# A nanobody against UPF0147 protein B6U78_02595

The starting nanobody sat across a helical face of UPF0147 protein B6U78_02595, using its CDRs and part of its framework. No affinity was measured for any design here; the structures and outcomes alike are predictions.

Target: MEKYEEIIKMMDALINDRTIPRNIRGAIDEAKNVLINSKDEEVVKISSAINILDEITNDPNMPLYARTRIWNIVSRLEEIRTKLEK

Starting nanobody: QVQLVESGGGLVQAGGSLRLSCAASGRTSSIVQMGWFRQAQGKEREFVATILLFSGRTYYTNSVKGRFTISRDDATNTVYLQMNSLKPEDTAIYYCAAFKPYYYDDDEPKGGVDYWGQGTQVTVSS

Backbone model:
């Protein structure tokens, strides 16, 4: 739980940013719920969240700053996943 | 505290290829992502390609998928953009970009880029 605290704050900032289209905010919320509520193993949860975020980065209506922030969240999730696999 | 130096731009005919390089120097340990943006005359700067340095995961804008490849030298903080099958619409100034970790409470400019290079001109003639 503590390991996701900063990432959840980063996701919440985007979820609450009304300049970001609703479908994109919804996908970020879905990824957050996977991290918090899924009963899967931690590595599987992280991989599922990353896949959700990957799909929305291709949306042409996404503001550039939101796209770069989502990529940063993916990078942080990948770092956590790597530490768990060791 | 990070300096980005692009090279490899120039004039090429449509269908041709170019390889851009971006060397990062300075406090590069704070950099988690690098990428390429471009700006055609009279247009806004747009995302082209990026690479997440921890994992090597890459992303591309739709118009360059299958033609451009971003890569890095694992031994250095250098990224490359291999541009194949170039079209006149690829004509632009290409900028290297580098990103520090994003934090929830950062007061960050639109785009989220922390460091820019000076740019290198790519001109594709028909």
């Amino acid at each position: 739980m503590e390991k996701y605290e900063e990432i959840i704050k980063m996701m919440d900032a985007l979820i609450n940013d009304r300049t970001i289209p609703r479908n994109i905010r919804g996908a970020i919320d879905e990824a957050k719920n996977v991290l918090i509520n899924s009963k899967d193993e931690e590595v599987v949860k992280i991989s599922s969240a990353i896949n959700i975020l990957d799909e929305i980065t291709n949306d042409p209506n996404m503001p550039l700053y939101a796209r770069t922030r989502i990529w940063n969240i993916v990078s942080r999730l990948e770092e956590i996943r790597t530490k768990l696999e060791k | 505290q990070v300096q980005l130096v692009e090279s490899g731009g120039g004039l090429v005919q449509a269908g041709g290829s170019l390889r851009l390089s971006c060397a990062a120097s300075g406090r590069t340990s704070s950099i988690v992502q690098m990428g390429w943006f471009r700006q055609a005359q009279g247009k806004e700067r747009e995302f082209v390609a990026t690479i997440l340095l921890f994992s090597g995961r890459t992303y591309y804008t739709n118009s360059v998928k299958g033609r451009f490849t971003i890569s890095r030298d694992d031994a250095t903080n250098t990224v490359y953009l291999q541009m194949n099958s170039l079209k006149p619409e690829d004509t632009a100034i290409y900028y290297c970009a580098a990103f520090k970790p994003y934090y929830y409470d950062d007061d960050e400019p639109k785009g989220g880029v922390d460091y820019w290079g000076q740019g290198t001109q790519v001109t594709v003639s028909s």

Numbering is sequential along each chain, and residues are the nanobody's unless assigned to the target. Target W71 lay at the centre, surrounded by the nanobody's Q33, F47, T50 and Y59. On one side, CDR2 met target D54 and E78; on the other, CDR3 reached over target T68, R69 and N72 to the N-terminal helix. Each mutant was compared with its parent, the best design at that point.

## Q33A+Y102Q

With Q33A+Y102Q, the modelled interface improved greatly. Y102 had lain against target M10, R69 and N72. Glutamine gave up the methionine contact but added hydrogen bonds to target T68 and R69, plus a backbone bond to target R76, plausibly suiting this polar patch. A33 no longer reached target W71, which the nanobody's F99 now touched. Neither mutation was isolated, and both were carried forward.

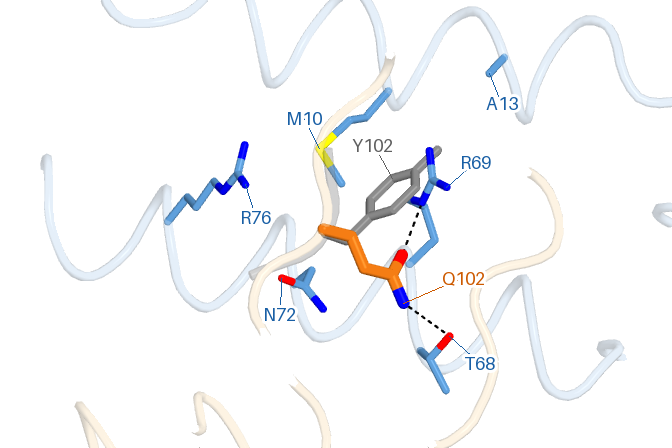
Y102Q, with the old side chain gray, the new one orange, and target residues including M10, T68, R69, N72 and R76 blue. In every panel, a dashed line is a polar contact in that particular model; the text follows the consensus of the predictions, so the two can differ.

## F99H+P109G

F99H+P109G scored below the parent. Histidine kept the phenylalanine's contact with target W71 but not with target T68, and the backbone bond from K100 to target N72 disappeared. P109 had only grazed target R69, and glycine made no lasting contact. A more polar ring or a looser CDR3 could have been responsible.

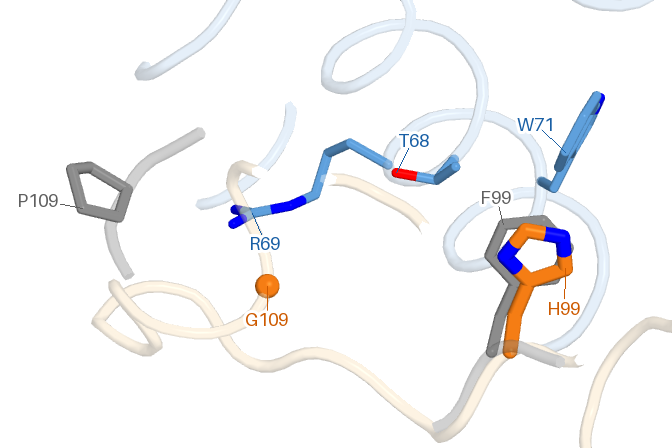
F99H+P109G beside target T68, R69 and W71.

## Y103W+K110W

The modelled interface deteriorated sharply with Y103W+K110W. Both tryptophans reached target M10, and W110, replacing a lysine that scarcely met target Y65, also engaged target R69. However, hydrogen bonds from K100, Q102 and Y104 to target N72, R69 and E6, respectively, were lost. The added bulk may have displaced CDR3's polar contacts.

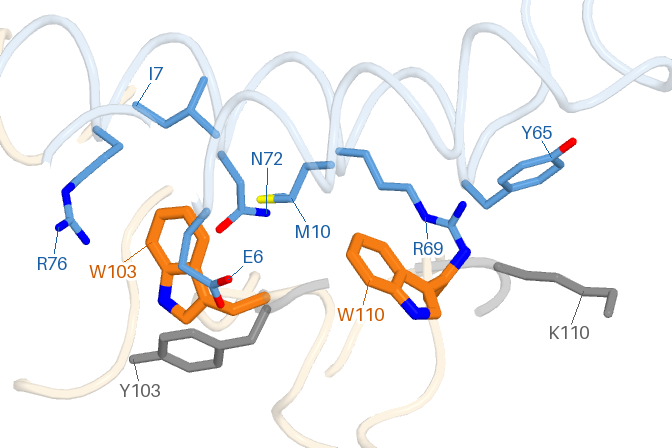
Y103W+K110W among target E6, M10, Y65, R69 and R76.

## V32P+F54W

V32P+F54W scored far below the parent. V32 had lightly touched target N72 and S75, while F54 rested along target E78, E79 and T82. The mutant could not be placed reliably, so a proline-distorted CDR1 or an oversized ring in CDR2 remained conjecture.

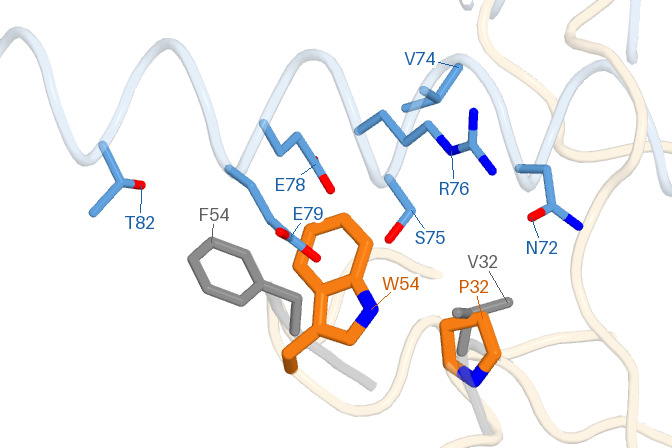
V32P+F54W laid onto the parent's pose, near target N72, S75, E78, E79 and T82.

## Y59N+G111N

Y59N+G111N made the modelled interface deteriorate severely. N59 hydrogen-bonded to target D54 and T57, but the tyrosine's packing against those residues and target W71 was gone. N111 only skimmed the target, much as glycine had. A new salt bridge between E108 and target R69 did not compensate; losing the aromatic ring was a plausible cost.

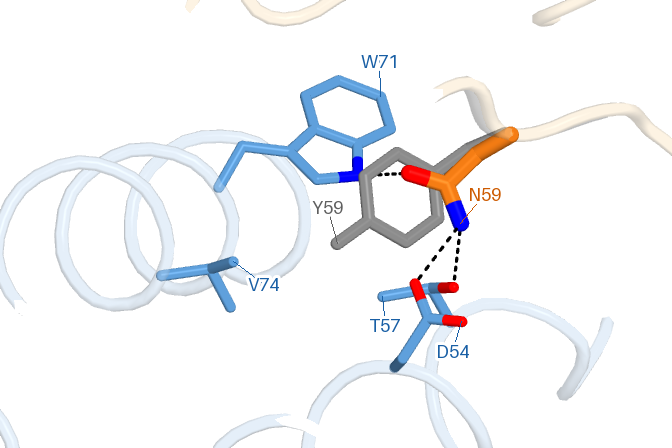
Y59N with target D54, T57, W71 and V74.

## T50W+L52Y

The T50W+L52Y mutant fell far below the parent. T50 and L52 had both leaned on target W71, with the leucine also reaching target V74. No dependable pose emerged, perhaps because larger rings had no room beside the target's tryptophan.

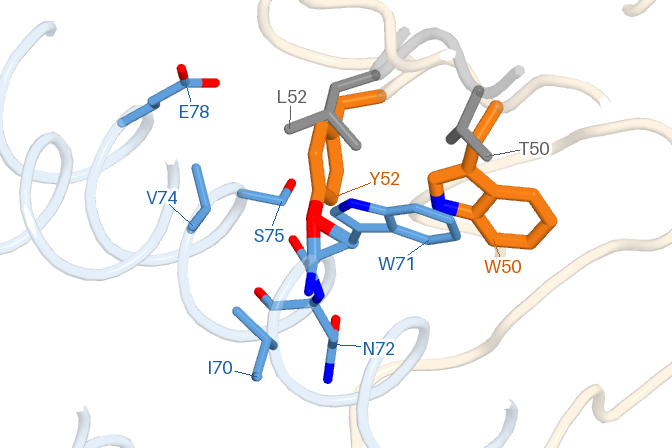
T50W+L52Y around target W71, V74 and S75.

## F54S+Y104N

A large deterioration of the modelled interface followed F54S+Y104N. Small polar side chains replaced aromatics at opposite ends of the site: F54 on target E78, E79 and T82, and Y104 on target E6 and K9. The resulting pose was too uncertain to show which loss mattered.

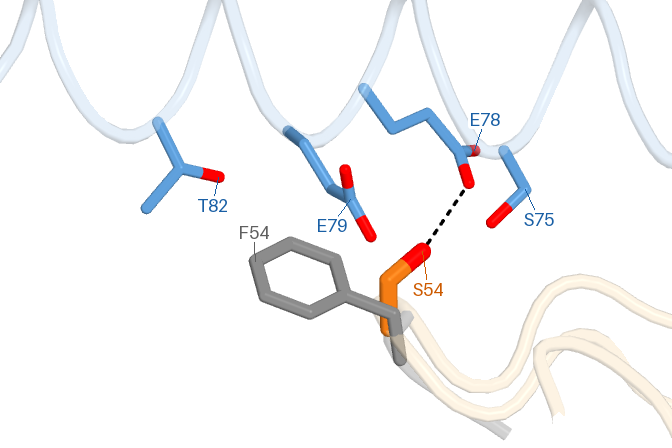
F54S beside target S75, E78, E79 and T82.

## P101N+G111Y

P101N+G111Y scored far below the parent. Both positions had made only glancing contacts; now N101 hydrogen-bonded to target R76 and Y111 rested on target L64. Meanwhile, Q102 lost its bonds to target T68 and R69, and K100 its backbone bond to target N72. The proline and glycine may have served mainly to shape the loop.

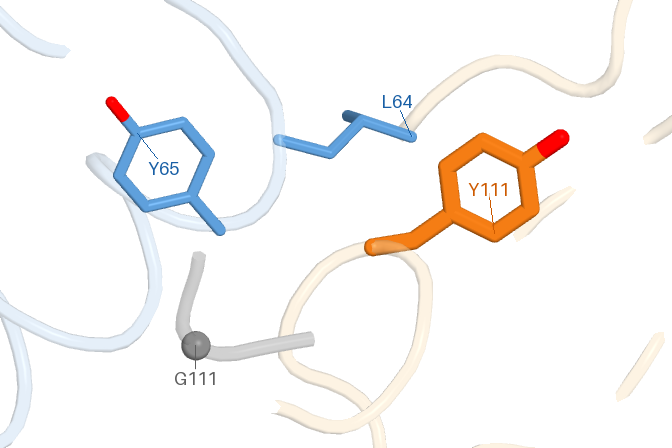
G111Y near target L64 and Y65, with the parent laid onto the new pose.

## L52I+R57I

With L52I+R57I, the design dropped far below the parent. The mutations moved a side-chain branch beside target W71 and V74 and removed the arginine that paired with target D54 and E78. Losing that charge seemed a likely cost, but there was no trustworthy pose to inspect.

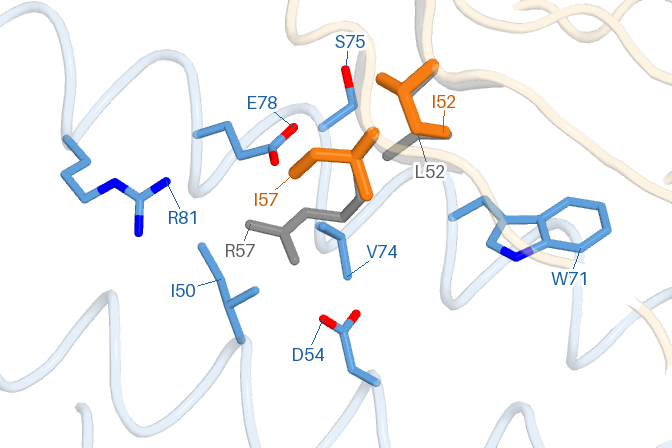
L52I+R57I laid onto the parent's pose, with target D54, W71, V74, E78 and R81.

## Y59M+Q102S

The modelled interface deteriorated greatly under Y59M+Q102S. Methionine still touched target T57 and W71 but lacked the tyrosine's hydrogen bond to target D54. Serine preserved the backbone bonds at position 102, yet was apparently too short for glutamine's bonds to target T68 and R69. Much of the packing survived, which pointed to the polar losses.

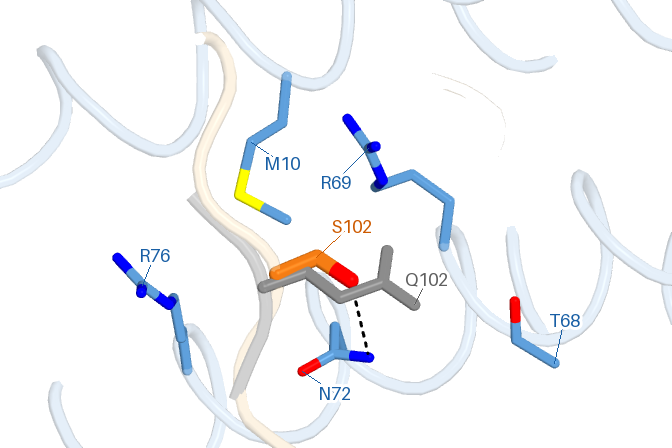
Q102S among target M10, T68, R69, N72 and R76.

## L52Y+P101A

L52Y+P101A also scored far below the parent. The leucine against target W71 and V74 was enlarged, the proline near target N72 and R76 was removed, and the placement became unreliable. L52Y had now fared this way with different partners, suggesting crowding without proving it.

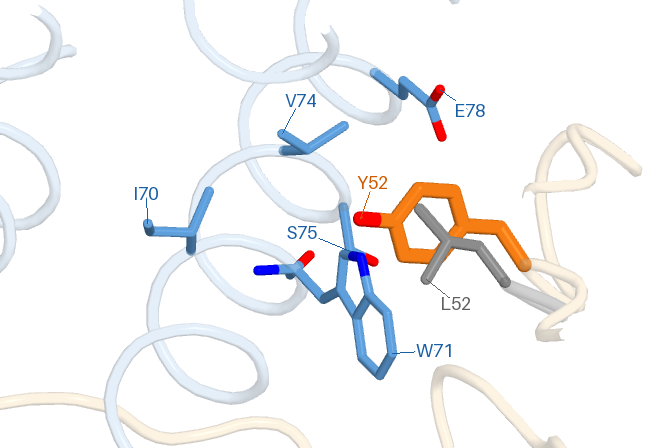
L52Y near target W71, V74, S75 and E78.

## F54N+P109Q

F54N+P109Q came in below the parent. N54 exchanged the ring's packing on target E78, E79 and T82 for hydrogen bonds to target S75, while Q109 lost proline's faint contact with target R69. Although acidic, the surface under position 54 may prefer a ring lying across its side-chain carbons.

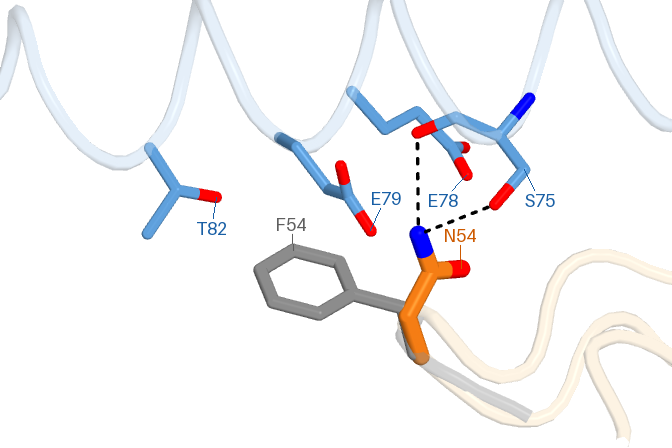
F54N with target S75, E78, E79 and T82.

## E108M+G112A

E108M+G112A improved the modelled interface. The glutamate had found no stable partner, whereas methionine settled against target A13 and R69, possibly adding useful nonpolar contact. A112, like the glycine, only brushed target T68. The backbone bond from K100 to target N72 vanished here too, so it was evidently dispensable. This mutant became the parent.

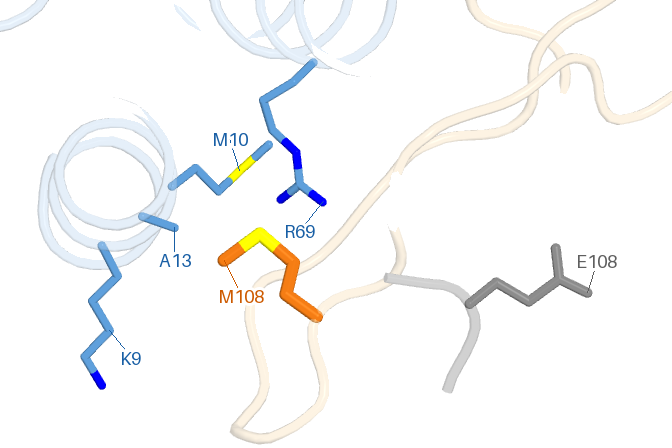
E108M near target K9, M10, A13 and R69, with the previous parent laid onto the new pose.

## Y59R+K110M

Y59R+K110M scored far below the new parent. Y59 had hydrogen-bonded to target D54 and covered target T57 and W71, whereas K110 was peripheral. That made the tyrosine the likelier loss, even with an acid nearby for arginine, though the mutant's contacts could not be established.

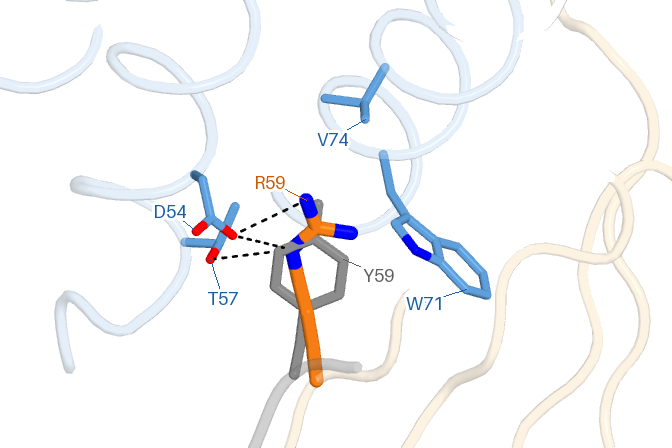
Y59R beside target D54, T57, W71 and V74.

## R57H+Q102W

The modelled interface deteriorated with R57H+Q102W. Histidine hydrogen-bonded to target D54 but lost arginine's salt bridges to target D54 and E78. W102 spread onto target M10, A13, L14 and I73 while surrendering hydrogen bonds to target T68, R69 and R76. The broader hydrophobic contact apparently did not repay those losses.

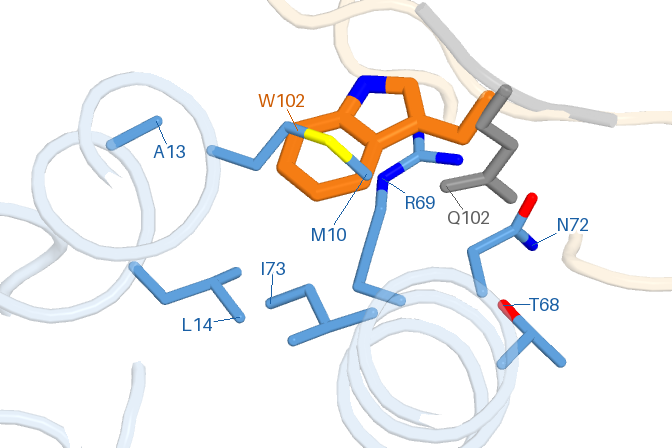
Q102W among target M10, A13, L14, T68, R69, N72 and I73.

## F99V+P109L

F99V+P109L scored above the parent. Valine retained phenylalanine's contacts with target T68 and W71, while L109 lost proline's backbone bond to target R69 and found no steady replacement. V32 and F37 now reached target N72 and W71, respectively, and hydrogen bonding around target N58 shifted. A smaller nonpolar residue at 99 may have let its neighbours settle closer, though the contacts gave no clear explanation. Both mutations were kept.

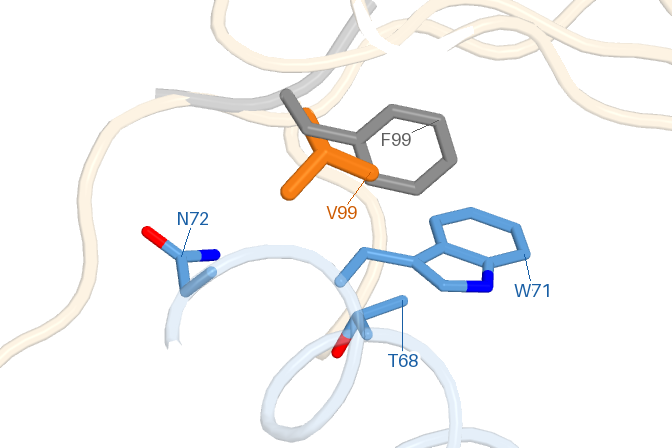
F99V with target T68, W71 and N72.

## Q33A+F99V+Y102Q+E108M+P109L+G112A

The best design overall carried these mutations and scored far above the start, with a confidently predicted interface.

Final nanobody: QVQLVESGGGLVQAGGSLRLSCAASGRTSSIVAMGWFRQAQGKEREFVATILLFSGRTYYTNSVKGRFTISRDDATNTVYLQMNSLKPEDTAIYYCAAVKPQYYDDDMLKGAVDYWGQGTQVTVSS

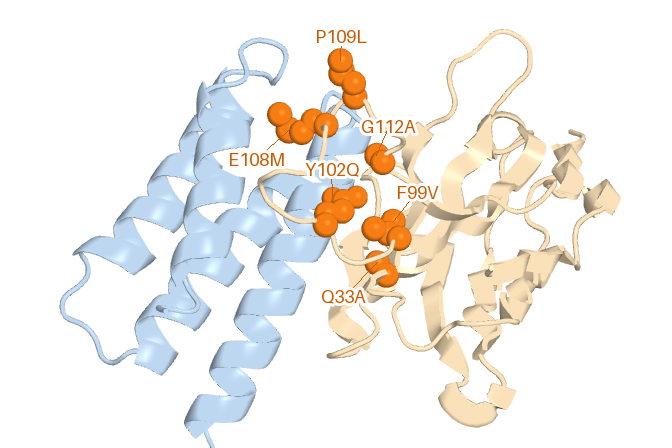
The final complex, with the target pale blue, the nanobody pale orange and the side chains that differ from the start as orange spheres.

## What the predictions favored

Because mutations came in pairs, preferences at single positions are inferences. The predictions favored enclosing target W71 with the nanobody's aromatic F37, F47 and Y59 and its more compact T50, L52 and V99. On the acidic flank, they favored tyrosine at 59 for both packing and a hydrogen bond to target D54, arginine at 57 to bridge target D54 and E78, and phenylalanine at 54 along the helix.

In CDR3, they favored glutamine at 102 for hydrogen bonding around target T68, R69 and N72, tyrosines at 103 and 104 against the target's N-terminal helix, and methionine at 108, which finished against target Y65 and R69. A112 ended up against target L64, Y65 and T68.

They disfavored designs with large rings at 50 and 52, small polar residues at 54, substitutes for R57 or Y59, or extra CDR3 bulk that gained packing at the expense of Q102's hydrogen bonds.